Side-chain replacements in an antibody Fv directed at a Burkholderiaceae UDP-glucose 4-epimerase

This site asks a binder to cover nonpolar side chains while accommodating the charges among them. On the target, UDP-glucose 4-epimerase from Burkholderiaceae (possibly a single domain of it), a helix presents leucines and a methionine between acidic and basic residues, with loop and strand residues alongside. All structures and effects on binding described here are computed, and none is measured.

Target sequence: MTLSGTVVERHWTVSADTSPVPGGFACTIRVSHDGAGGSFAHEFKHFKTFCSEREAVLDGLREGMLWIEQKLSKTFSM

Starting Fv: VH: QVQLQESGPGLVKPSQTLSLTCSFSGFPQSVASMTVGWIRQPSGKGLEWLAYIDYDDREYYNPSLKSRLTISKDTSKNQVSLKITSVTAADTAVYFCARLDEFNFDYWGQGTLVTVSS VL: DIQMTQSTSSLSASVGDRVTITCRASQRISFFFAWYQQKPGKAVKLLIYYASNLQSGVPSRFSGSGSGTDYTLTISSLQQEDFATYFCQQSLKYPWTFGQGTKLEIK

Binder residues are marked HC (heavy chain) or LC (light chain), and unmarked residues are the target's. Numbering is sequential along each chain. Each variant is built on and compared with the baseline, the best design up to that point.

The variant with alanine in place of HC Tyr55, in CDR-H2, looks like a far worse binder than the baseline in the prediction. The tyrosine lies against target Cys51 and Glu55 and hydrogen-bonds to the latter. The variant cannot be placed reliably on the target, plausibly because alanine offers neither the ring nor the hydroxyl.

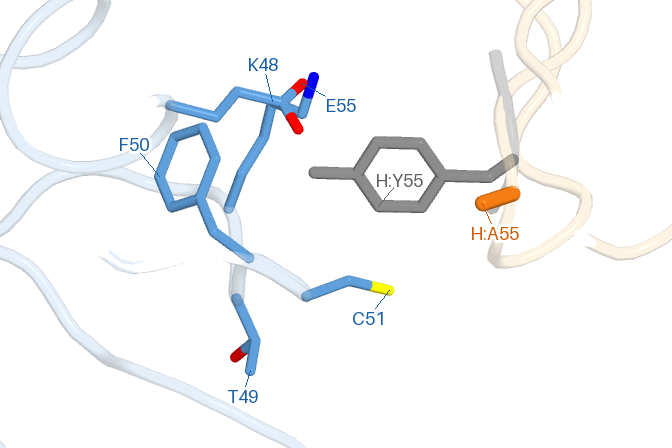
Alanine (orange) in place of HC Tyr55 (gray), with target Lys48, Thr49, Phe50, Cys51 and Glu55 in blue. Only one of the repeated predictions is pictured each time, with dashes for its possible hydrogen bonds; the text counts only contacts that most of the models share.

The variant with tryptophan in place of HC Arg58, also in CDR-H2, shows much poorer predicted binding. Arginine rests against Phe47 and Lys48 in a target loop, whereas tryptophan yields no dependable complex. Its broad, rigid ring may not fit there.

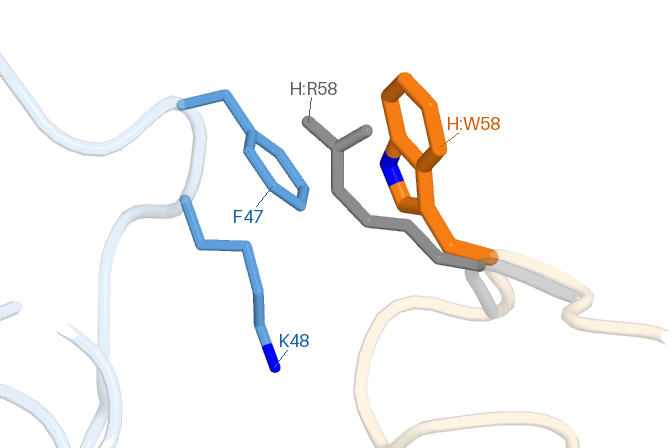
Tryptophan in place of HC Arg58, overlaid on the earlier design's pose, with target Phe47 and Lys48.

Carrying leucine in place of HC Phe103, in CDR-H3, the binder is improved in predicted binding and becomes the baseline. Phenylalanine contacts Leu58, Asp59 and Arg62 on the target helix. Leucine only grazes Leu58 and Arg62, and LC Ser30 loses its packing against Met65. A smaller side chain may sit more comfortably here, but the contacts do not explain the gain.

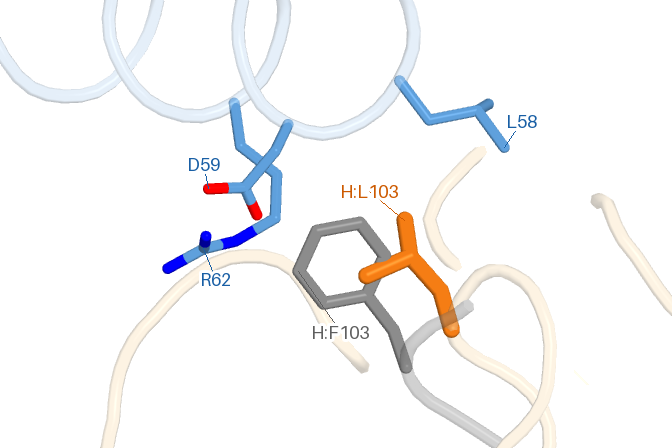
Leucine in place of HC Phe103, with target Leu58, Asp59 and Arg62.

For threonine in place of LC Ser52, in CDR-L2, the computed effect on binding is about neutral. Neither residue keeps a contact with the target, so the added methyl group presumably has nothing to engage. Serine stays.

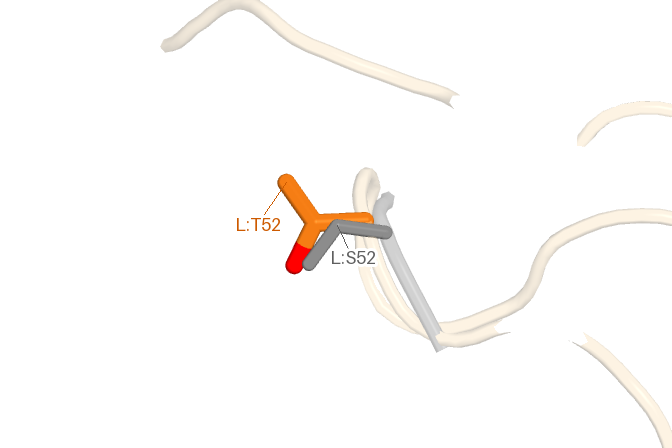
Threonine in place of LC Ser52, with no target residue close enough to draw.

Judged against the baseline, the variant with asparagine in place of HC Asp56, in CDR-H2, has a looser predicted hold on the target. Aspartate only brushes Thr49, while asparagine hydrogen-bonds to its backbone. Elsewhere LC Phe32 gains Met65 but loses Leu61, and LC Phe31 loses Leu58 and Leu61. The lost nonpolar packing may outweigh the new bond.

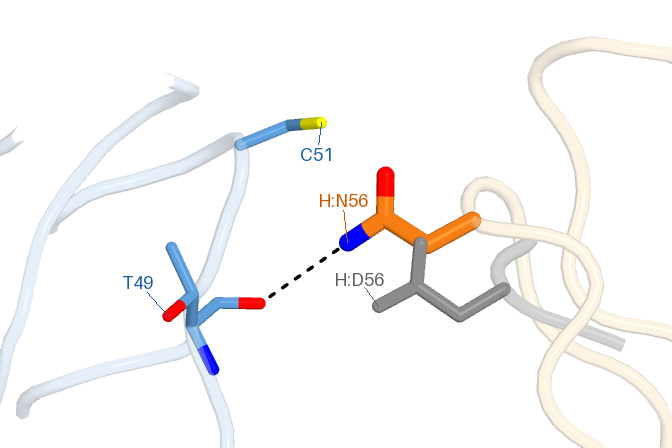
Asparagine in place of HC Asp56, with target Thr49 and Cys51.

When phenylalanine is put in place of LC Ser30, in CDR-L1, predicted affinity falls sharply. Serine lightly touches Val7 and Met65, whereas the ring presses against Glu9, Met65 and Glu69. Further contacts appear, including HC Tyr60 with Lys48, but LC Phe31 trades Leu58 and Leu61 for Met65, and HC Glu102 loses its packing against Arg54. The added bulk seems to shift the binder away from more useful contacts.

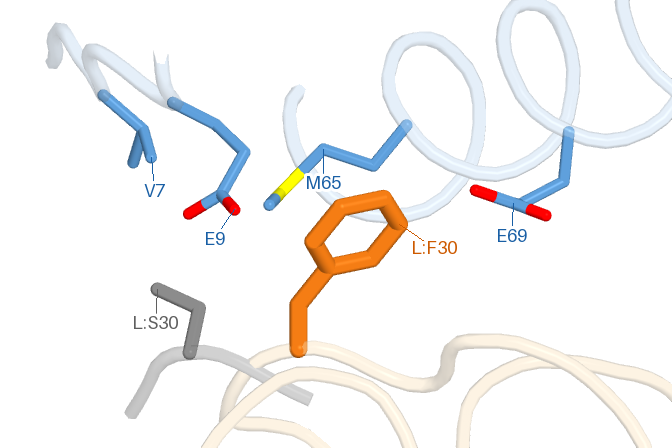
Phenylalanine in place of LC Ser30, with target Val7, Glu9, Met65 and Glu69.

With isoleucine in place of LC Leu92, in CDR-L3, the modelled variant looks like a far worse binder. Leucine nestles against Arg62, Met65 and Leu66, and its backbone hydrogen-bonds to Arg62. No reliable arrangement emerges with isoleucine. Because the two are isomers, the likely cause is shape, as isoleucine branches closer to the backbone.

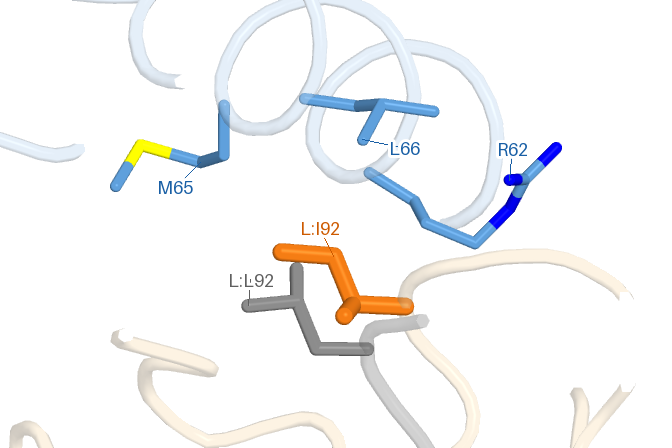
Isoleucine in place of LC Leu92, with target Arg62, Met65 and Leu66.

The variant with asparagine in place of LC Ser91, in CDR-L3, shows better predicted binding and is carried forward. Both side chains make only marginal contact with Arg62, and LC Phe31 loses its packing against Leu61. These contacts leave the improvement unexplained.

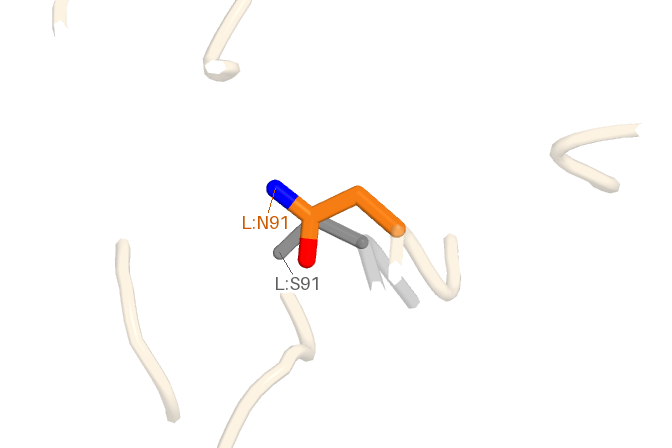
Asparagine in place of LC Ser91, with no target residue within drawing range.

Carrying threonine in place of HC Arg58, the binder is severely impaired in predicted binding. The packing against Phe47 and Lys48 disappears, perhaps because threonine offers too little reach and nonpolar surface. HC Tyr55 also loses its hydrogen bond to Glu55, and LC Lys93 its packing against Glu69. A new hydrogen bond from LC Ser30 to Glu9 apparently does not compensate.

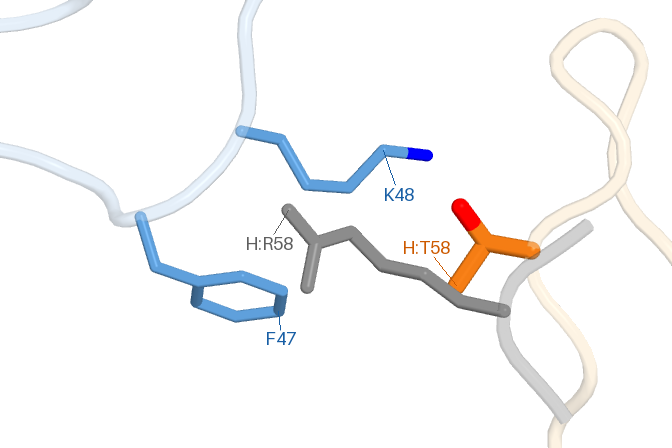
Threonine in place of HC Arg58, with target Phe47 and Lys48.

For glutamate in place of HC Arg58, the computed effect on binding is strongly unfavorable. Where arginine covers Phe47 and Lys48, glutamate gives no trustworthy structure. Although it could in principle pair with the lysine, a carboxylate may be a poor match for a spot that calls for packing.

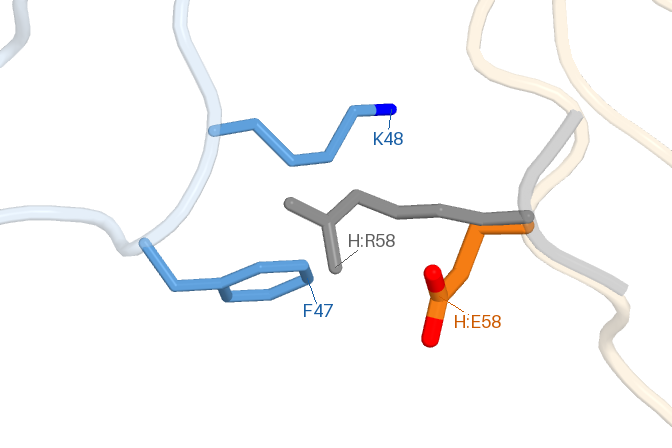
Glutamate in place of HC Arg58, with target Phe47 and Lys48.

Relative to the baseline, glycine in place of HC Glu102, in CDR-H3, loosens the predicted hold. Glutamate lies against Arg54 and Leu58 and forms a salt bridge with Arg54, while glycine merely skims these residues and Glu55. Other packing shifts, with gains at HC Tyr55 and HC Leu103 and losses in the light chain, and HC Asp101 comes near the like-charged Glu55. The missing salt bridge and this repulsion may both contribute.

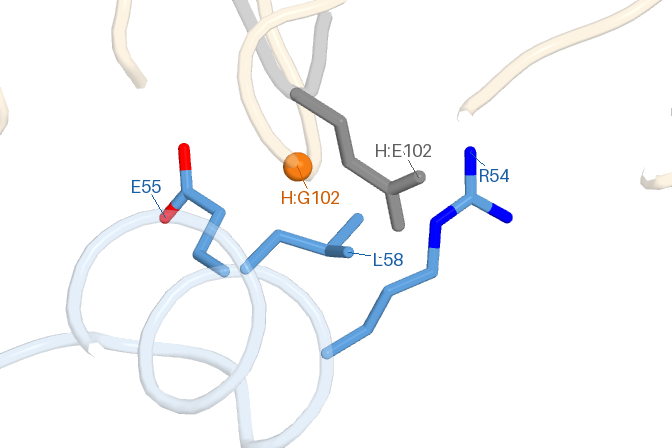
Glycine in place of HC Glu102, with target Arg54, Glu55 and Leu58.

When valine is put in place of LC Leu92, predicted affinity drops steeply. Leucine supplies packing against Arg62 and Leu66 along with the backbone hydrogen bond, and the valine variant has no credible placement. Valine shares isoleucine's branching at the β-carbon, which supports the inference that this shape fits poorly.

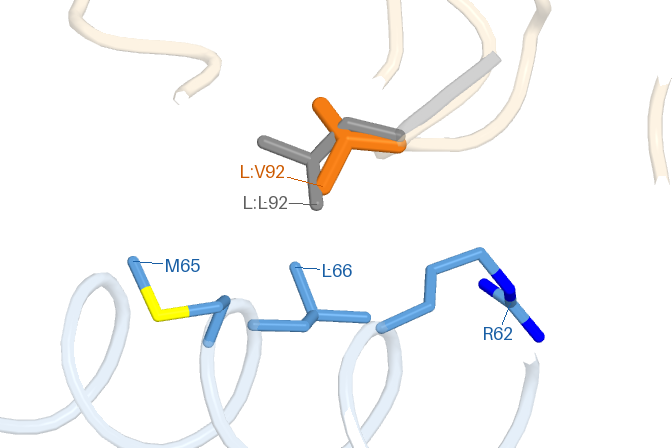
Valine in place of LC Leu92, with target Arg62, Met65 and Leu66.

The variant with arginine in place of HC Tyr55 looks, by computation, like a much worse binder. Tyrosine's contacts with Cys51 and Glu55 give way to an uncertain binding mode, even though arginine is opposite in charge to Glu55. Together with the alanine result, this suggests a need for the ring, its hydroxyl or both.

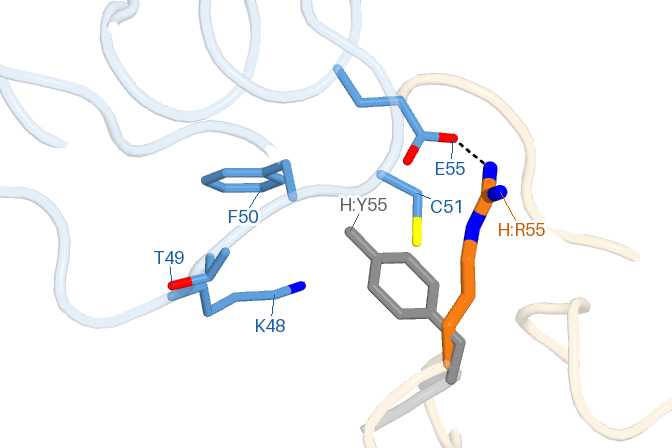
Arginine in place of HC Tyr55, with target Lys48, Thr49, Phe50, Cys51 and Glu55.

The variant with isoleucine in place of HC Arg58 shows essentially unchanged predicted binding, and arginine is retained. Isoleucine also rests against Phe47 and Lys48, so positive charge appears dispensable. A moderately sized aliphatic surface seems to be what matters, with tryptophan too bulky, threonine too small and glutamate too polar.

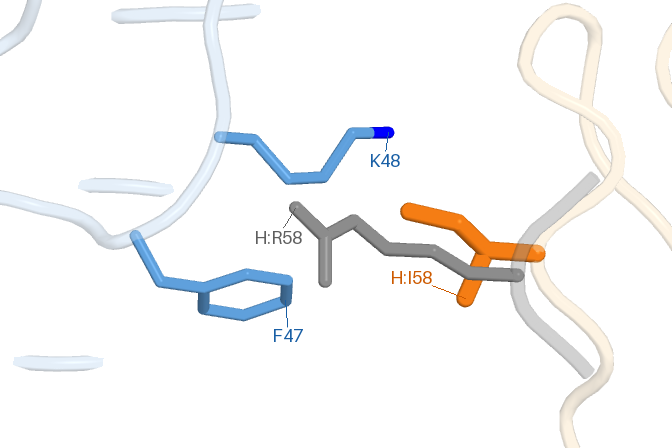
Isoleucine in place of HC Arg58, with target Phe47 and Lys48.

Carrying threonine in place of LC Ser52, now alongside LC Asn91, the binder is about unchanged in predicted binding. Again neither residue holds a target contact. Packing appears elsewhere against Leu58, Leu61 and Met65 without evident benefit, and serine is kept.

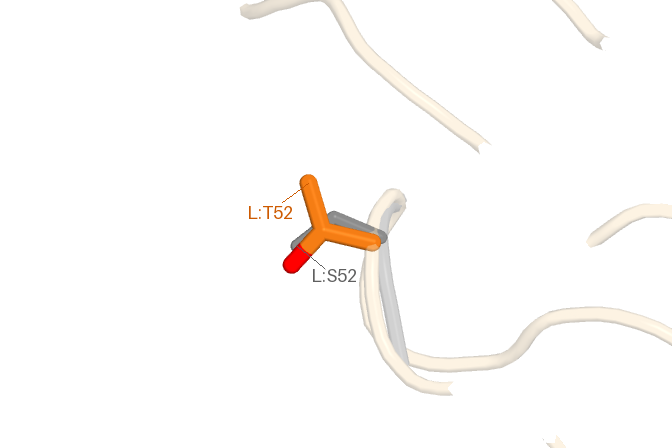
Threonine in place of LC Ser52, with no target residue near enough to show.

For valine in place of HC Asp101, in CDR-H3, the computed effect on binding is favorable, and the variant becomes the baseline. Neither residue contacts the target steadily, but HC Tyr55 gains a hydrogen bond to the backbone of Cys51. The benefit is probably indirect, perhaps through loop conformation or the removal of negative charge in the region of Glu55.

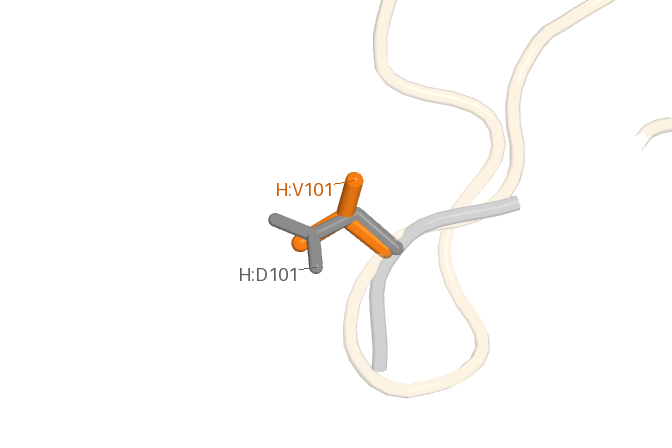
Valine in place of HC Asp101, with no target residue close enough to draw.

Judged against the baseline, the variant with tyrosine in place of HC Asp54, in CDR-H2, has a far looser predicted hold. Aspartate forms a salt bridge with Lys48, and with tyrosine the complex cannot be modelled with confidence. Lost charge, added bulk or both may be responsible.

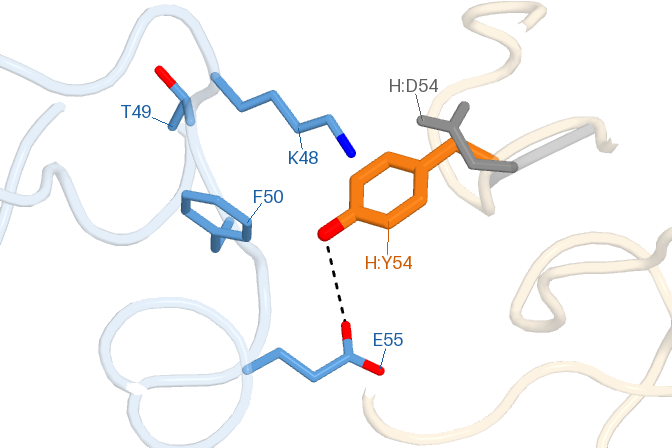
Tyrosine in place of HC Asp54, with target Lys48, Thr49, Phe50 and Glu55.

The best design overall carries leucine in place of HC Phe103, asparagine in place of LC Ser91 and valine in place of HC Asp101. It is predicted to bind far better than the starting Fv, with moderate confidence in the modelled interface.

Final Fv: VH: QVQLQESGPGLVKPSQTLSLTCSFSGFPQSVASMTVGWIRQPSGKGLEWLAYIDYDDREYYNPSLKSRLTISKDTSKNQVSLKITSVTAADTAVYFCARLVELNFDYWGQGTLVTVSS VL: DIQMTQSTSSLSASVGDRVTITCRASQRISFFFAWYQQKPGKAVKLLIYYASNLQSGVPSRFSGSGSGTDYTLTISSLQQEDFATYFCQQNLKYPWTFGQGTKLEIK

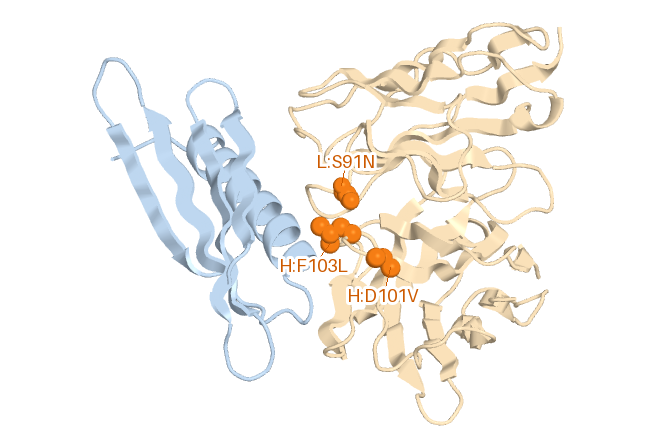
The whole final complex, with the target pale blue, the binder pale orange and the side chains that differ from the start as orange spheres.

At the target loop, the predictions favor an aspartate at HC 54 to pair with Lys48, a tyrosine at HC 55 to bridge Cys51 and the helical Glu55, and the aliphatic surface of arginine or isoleucine at HC 58. Along the helix, they favor glutamate at HC 102 opposite Arg54, leucine over phenylalanine at HC 103, and leucine at LC 92 against Arg62 and Leu66. Valine at HC 101 and asparagine at LC 91 are preferred despite little or no direct contact. LC Phe31, LC Phe32 and LC Tyr50 cover the helix's nonpolar face, while LC Arg28 and LC Lys93 pair with Glu9 and Glu69, although no variant tests these positions.

The predictions disfavor large rings at HC 54, HC 58 and LC 30, β-branching at LC 92, threonine or glutamate at HC 58, and the removal of the side chains that reach Glu55 and Arg54. They also caution against choosing a residue for opposite charge alone, or gaining a local contact at the expense of established packing.